The target was a disease resistance R13L4/SHOC-2-like LRR domain-containing protein from Bacteroides.

Target sequence: MFFGIICIFSSCSKEEEPMKVEPRILLNKTDSLVMLDVYDKTGGGVYWGKTWDRGDYNTWTDVKTEEINGEYRIVNIQISPSAVGSLPATIGQLAELRILYLNGNIVGGLPATIANLTKLEILSVTATALGGEIPKEIGEVKRLKRLYLINNGMTGEIPVELGQLSGLMLIDLSHNHFYGTVPLTLLENPNRGVTLNYNDLTVLSWDCWLDDKYNIPSMLHNRLSGKVPENVRNTERWKDYKWLVGTQQEGYGYIE

Starting nanobody, numbered sequentially rather than by an antibody scheme: QVKLEESGGGSVQTGGSLRLTCAASGRTFRLYVFGWFRQAPGKEREFVSGINNRGGVMGYADSVKGRFTISRDNAKNTVDLQMNSLKPEDTAIYYCAAVPVGGDIFTPSGISYWGQGTQVTVSS

The two are predicted to dock like this:
């Protein structure tokens, strides 16, 4: 390369002072390193369909930034649906992250460092091979408003800590292998939408039918069973909402 | 089955107000969560606001917070969206949406019933 000097020939060796470098607002260094780690660990440059220039975050498709305290910070990430790999624990260092969308062939579970994302409002992981359990540390994500963990091969019990998130207005854990008891704390917000269809849950407290401070979750195609108590069966809530639990896996179901 | 009909759309100048009404027909109005979505030309349908079967507001899009108010009237089987301080970027077709209790009112693909839509146009 010799864009060289605008020199018809050999006499153009005299360069003036470099042009004034204008100040620019930079991406926070930690955010940059973590995002590249996420890109690399989820198959960026191989599976994503577009390749980033590692030195120019403006080429980083599906990442949104905002200026905060004189730096750009990563606030929204949408992982490519063709991604392959795992979500690294370093994701928890993205201190200004508000929205995380994850699709694709991602494995390795949800890292417990998700708890460090104290400004996270939306976590959506859908149609992956993520597996694993919901870490109880999810209860530290105090600003969480919507949680979607749909069709990810997840298992374990639903942590009671999810019910501690007072701002959480929608939870969809459908199409997994969650088992055990629905935490009553999860239902103690009647404005919270709770969808648990297509899991292996076995117990839903009768209290949610008897007291309208609780919401009724959608739990089709789980493993609920047993005789409906007479005092529950006679309520208007049961009559109005029993369809939310009305179809269970083969061999299960409530008996009225 | 729920059928949804929107009304109250029209043209207004910047700073103006409109009130949209969604009339729902069906015997199970109180068993549904309702919301409003909008679709600007060339854009995808986006969530505006939701309201649960108990009248609790489930959220507002950031772009409308403080300007729009969702409400429902179980006696009239209606869901309203009061839109104040309107801006040109609020120009869109507005759709009423419904899901059963427990459903996802935030995501278009999860919506069980849609209205036909009503046009809102905000001029400069």

All structures and effects on binding described here were computed, not measured.

## Variant 1: L31H

L31H gave a large gain in predicted affinity. In CDR1, the leucine had rested against the target's D240 and Y241, whereas the histidine lay against W243 in the same helical patch. The binder's N52 and N53 picked up hydrogen bonds involving backbone atoms, with target N191 and Y241 respectively, while CDR3 gave up contacts with target T195 and Y148. The ring may have suited the tryptophan, though the benefit could also have come from these wider adjustments. This became the reference.

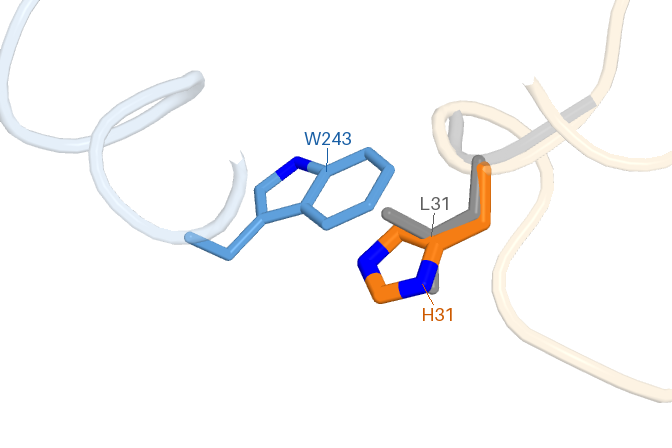
L31H beside target W243, with the old binder laid onto the new pose, the old side chain in gray, the new one in orange and target residues in blue. Here and below, any dashes link polar atoms that lie close in one sampled model; the text counts only contacts that most of the models share.

## Variant 2: R30W

In the presence of R30W, predicted binding was diminished. This CDR1 arginine had formed a salt bridge with the target's D240, but the tryptophan only grazed D240 and W243. A large aromatic ring was apparently no substitute for a positive charge facing a carboxylate, and I would put the loss mainly down to that. The arginine stayed.

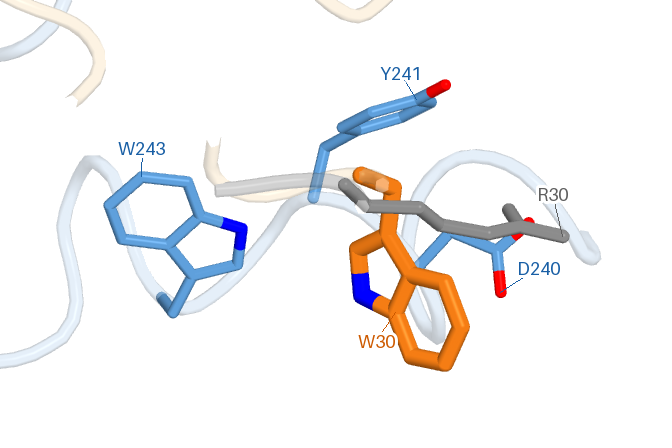
R30W with target D240, Y241 and W243.

## Variant 3: F106Y

If I had to sum up the prediction for F106Y in a word, it would be neutral. Both rings sat against the target's R146 and L170 from this CDR3 position. The added hydroxyl found no hydrogen-bonding partner on the target, which suggested that the shared ring was doing the work. The reference was unchanged.

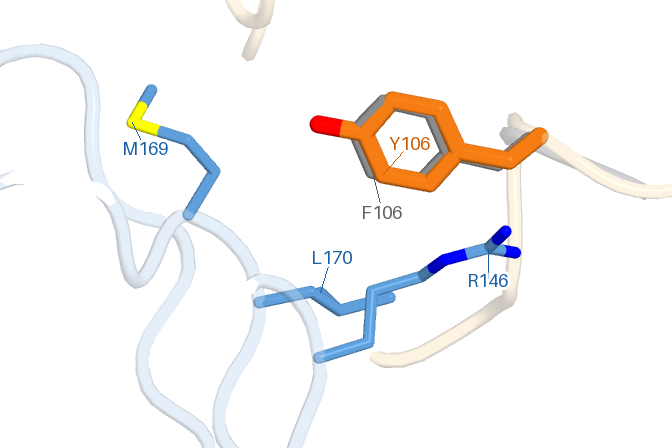
F106Y with target R146, M169 and L170.

## Variant 4: T107S

T107S made predicted binding essentially no different. The CDR3 threonine had hydrogen-bonded to the target's R146, while the serine kept no steady contact. Meanwhile, the binder's V101 settled against target L244, and its D104 against target Y148. Either the hydrogen bond was worth little or the new packing made up for it. The mutation was not kept.

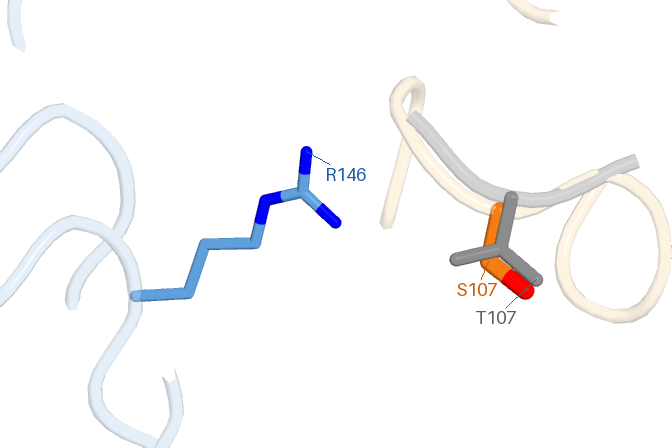
T107S with target R146.

## Variant 5: M58W/G102N/F106Y

With M58W/G102N/F106Y, the nanobody was predicted to be a better binder than the reference. In CDR2, M58 had only brushed the target, whereas W58 lay against its M169, L170 and G193 and hydrogen-bonded to the backbone of N191. In CDR3, G102 had made little contact, but N102 nestled against target G193 and V194. It hydrogen-bonded to the backbones of V194 and I216, to N215 and S218, and through its own backbone to T195. An amide can both donate and accept hydrogen bonds, which suits such a polar site.

Y106 packed as the phenylalanine had. The pose also shifted, and the binder's H31 now hydrogen-bonded to both the side chain and backbone of target D240, while CDR2 lost bonds to target P190 and Y241. Since F106Y alone had been neutral, the other mutations were the likelier contributors, but this variant could not separate them. All three were carried forward.

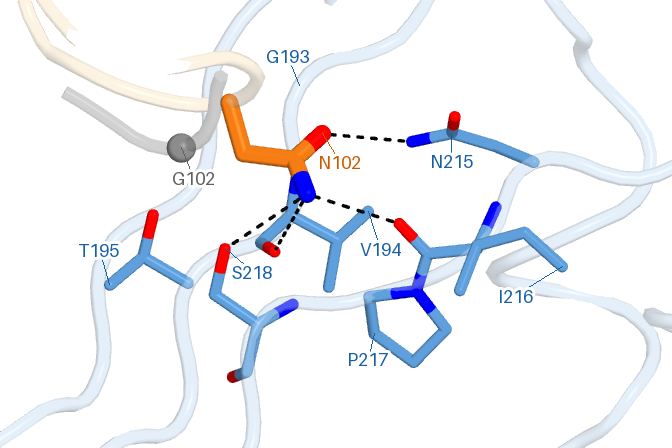
G102N with target G193, V194, T195, N215, I216 and S218 among the residues drawn, and the old binder laid onto the new pose.

## Variant 6: D104G

D104G brought a large loss in predicted affinity. The CDR3 aspartate had hydrogen-bonded to the target's Y148 and packed against Y148 and L170. With glycine, the complex could not be modelled reliably, so there were no new contacts to compare. Removing the side chain plausibly cost an anchor and may also have loosened the loop. D104 was retained.

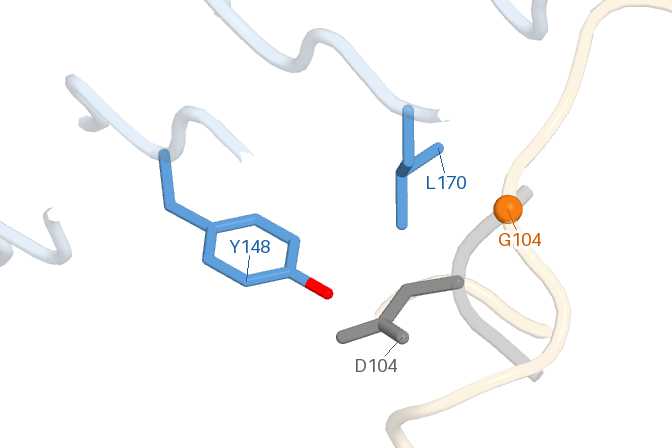
D104G with target Y148 and L170.

## Variant 7: D104V/Y106D/T107I

In the presence of D104V/Y106D/T107I, modelled binding was greatly diminished, and no trustworthy pose emerged. Valine could not have made the aspartate's hydrogen bond to target Y148. Y106D replaced the ring covering target R146 and L170 with a short, charged group, while T107 had only skimmed Y148. The first two looked more suspect, but the changes could not be judged individually. None was kept.

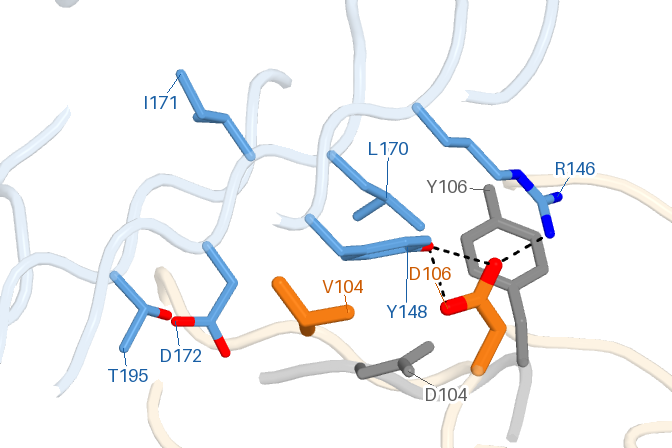
Y106D and D104V with target residues including R146, Y148 and L170.

## Variant 8: H31Y

In a word, the prediction for H31Y was worse. Tyrosine still packed against the target's D240, Y241 and W243, but it made neither the side-chain nor the backbone hydrogen bond to D240. In this pose, a ring alone seemed insufficient, and histidine's ring nitrogens were probably better placed than tyrosine's distant hydroxyl. H31 stayed.

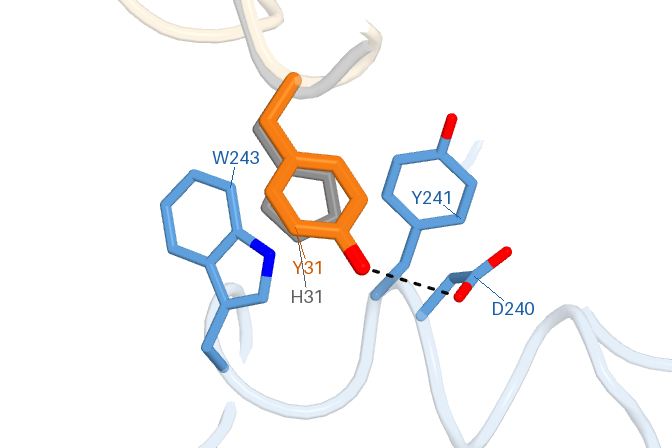
H31Y with target D240, Y241 and W243.

## Variant 9: R30M/G56D/P100N

R30M/G56D/P100N made predicted binding much weaker. M30 lost the salt bridge to target D240 and the backbone hydrogen bond to Y241, and neighbouring H31 also lost its bond to the D240 side chain. D56 in CDR2 and N100 in CDR3 pressed more closely on target N191 and W243, respectively, than their predecessors had, although the binder's N52 let go of the N191 backbone. Losing the arginine fitted the R30W result, but the other mutations may have shared the blame. The reference stood.

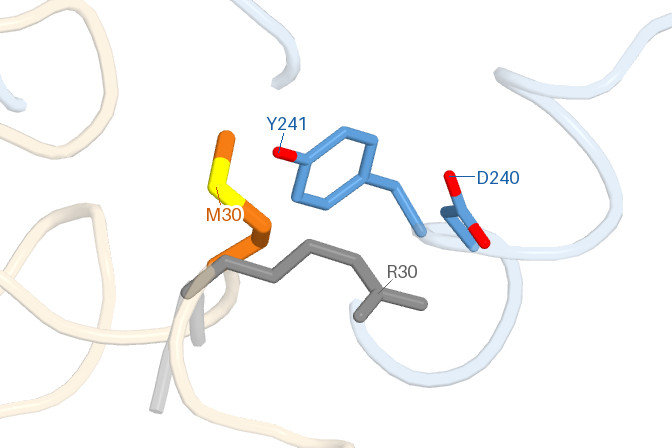
R30M with target D240 and Y241.

## Variant 10: N53M

With N53M, the nanobody was predicted to be a poorer binder than the reference. The CDR2 asparagine had hydrogen-bonded to the target's Y241, which methionine hardly reached. The binder's H31 and N102 also lost hydrogen bonds, to target D240 and N215 respectively. The small polar side chain may therefore have helped seat the other loops too. It was left in place.

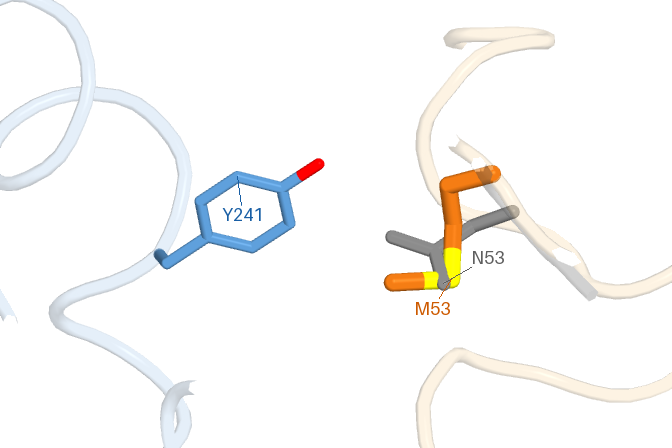
N53M with target Y241.

## Variant 11: V57I

V57I left predicted affinity about level. This CDR2 valine had only glancing contact with the target's M169, and isoleucine had no consistent contact at all. A conservative swap at the edge of the interface presumably had little to gain or lose. It was not carried forward.

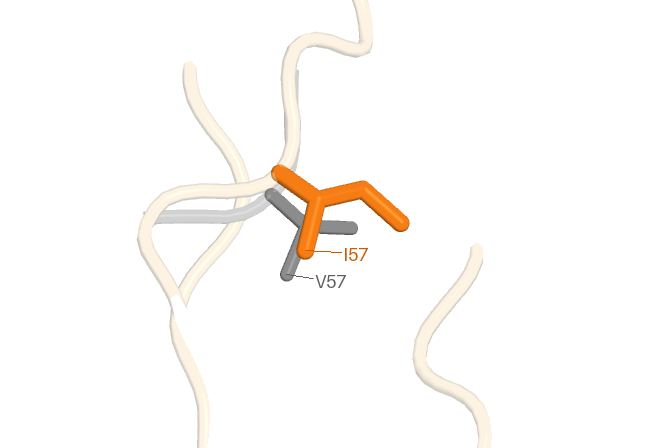
V57I, with no target residue close enough to be drawn.

## Variant 12: N102S

In the presence of N102S, predicted binding fell sharply, leaving no dependable pose. The asparagine had linked the target's G193 to T195 strand with the loop running from N215 to S218. Serine is polar too, but its shorter side chain and lone hydroxyl probably could not bridge the two. N102 remained.

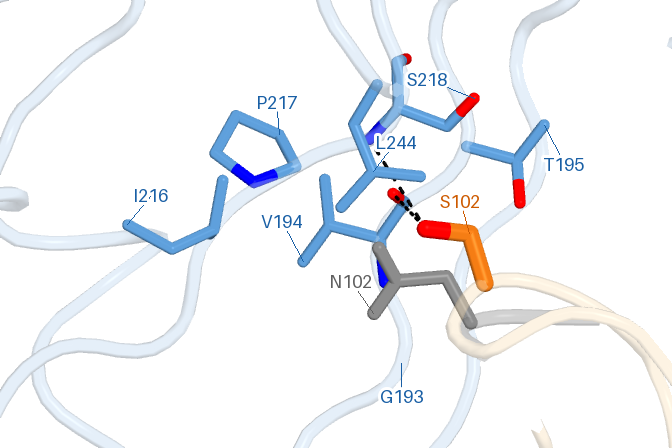
N102S with target residues including G193, V194, T195, I216 and S218.

## Variant 13: G56A

My one-word summary of the prediction for G56A would be better. The CDR2 glycine had scarcely met the target's N191, while alanine packed against it, although the binder's R54 lost a hydrogen bond to the backbone of target Y214. The methyl group may have filled a small gap or steadied the loop. Aspartate here had also reached N191, but its effect could not be separated from its companion mutations. This became the new reference.

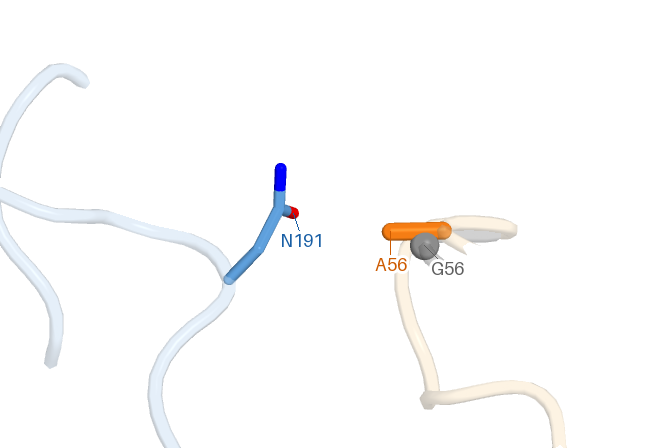
G56A with target N191.

## Variant 14: R30Y/W58L/D104Y

R30Y/W58L/D104Y made predicted binding far weaker, with no pose reliable enough to interpret. It removed the charge facing target D240, the indole that covered L170 and G193 and bonded to the N191 backbone, and the carboxylate that engaged Y148. Replacing R30 or D104 alone had already hurt, so the result said little about W58L itself. The mutations were dropped.

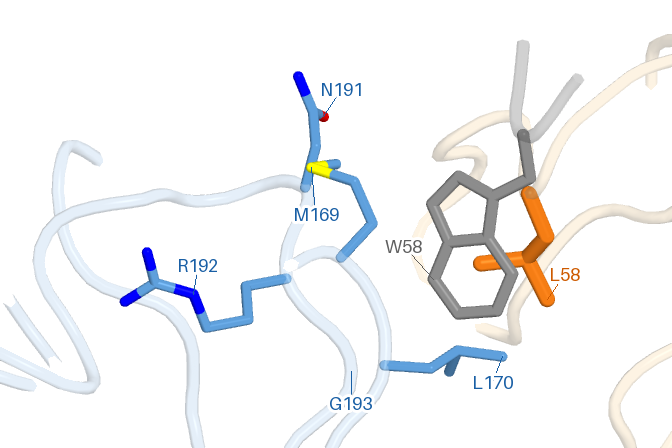
W58L with target M169, L170, N191, R192 and G193.

## Variant 15: H31L/A56G/Y106F

With H31L/A56G/Y106F, the nanobody was expected to bind less well than the reference. All three mutations restored starting residues. L31 packed only on target Y241, giving up the hydrogen bonds to D240 and the contact with W243. G56 again barely reached target N191, while F106 kept the packing on R146 and L170. Given the earlier single mutations, positions 31 and 56 were the likely causes. The reference was kept.

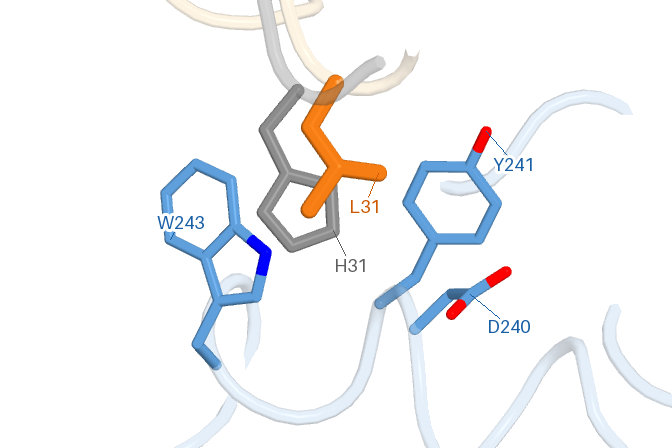
H31L with target D240, Y241 and W243.

## Variant 16: N102G

N102G produced a large drop in predicted affinity, and no convincing pose was found. Glycine had no side chain with which to join the target's V194 strand to its N215 to S218 loop. Earlier designs had managed with G102, so the shifted pose had apparently come to depend on the asparagine. Together with N102S, this pointed to a need for the amide's reach and bonding pattern. N102 was kept.

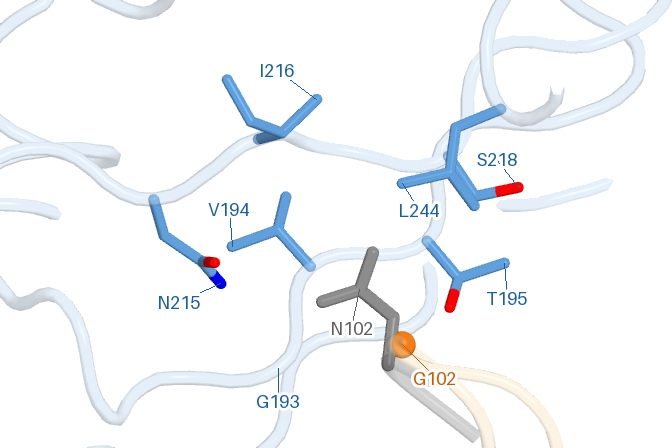
N102G with target residues including G193, V194, T195, N215, I216 and S218.

## The final design and what the target favored

The best design was variant 13, carrying L31H/G56A/M58W/G102N/F106Y. Its interface was modelled with confidence, and it was predicted to bind far better than the starting nanobody.

Final sequence: QVKLEESGGGSVQTGGSLRLTCAASGRTFRHYVFGWFRQAPGKEREFVSGINNRGAVWGYADSVKGRFTISRDNAKNTVDLQMNSLKPEDTAIYYCAAVPVNGDIYTPSGISYWGQGTQVTVSS

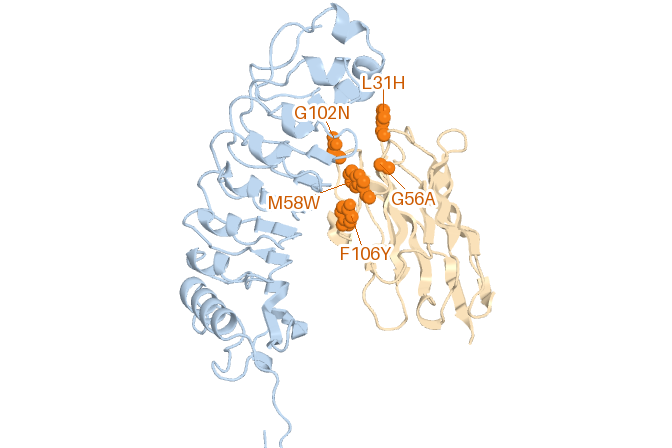
The whole final complex, with the target in pale blue, the binder in pale orange and the side chains that differ from the start as orange spheres.

At the target's helical patch, the predictions favored a positive charge at binder position 30 to pair with D240, a histidine at 31 to hydrogen-bond to D240 and pack on Y241 and W243, and an asparagine at 53 to bond with Y241. Near target N191, they preferred alanine to glycine at binder position 56. The binder's W58 covered target L170 and G193, although its contribution was never isolated.

In CDR3, the predictions strongly favored asparagine at 102, tying the target's strand to its neighbouring loop, and aspartate at 104 against target Y148. Either phenylalanine or tyrosine served at 106 over target R146 and L170, and conservative swaps at 57 and 107 mattered little. The changes to avoid, by these predictions, were shrinking the side chains at 102 or 104 and trading the charged or hydrogen-bonding groups at 30, 31 and 53 for hydrophobic bulk.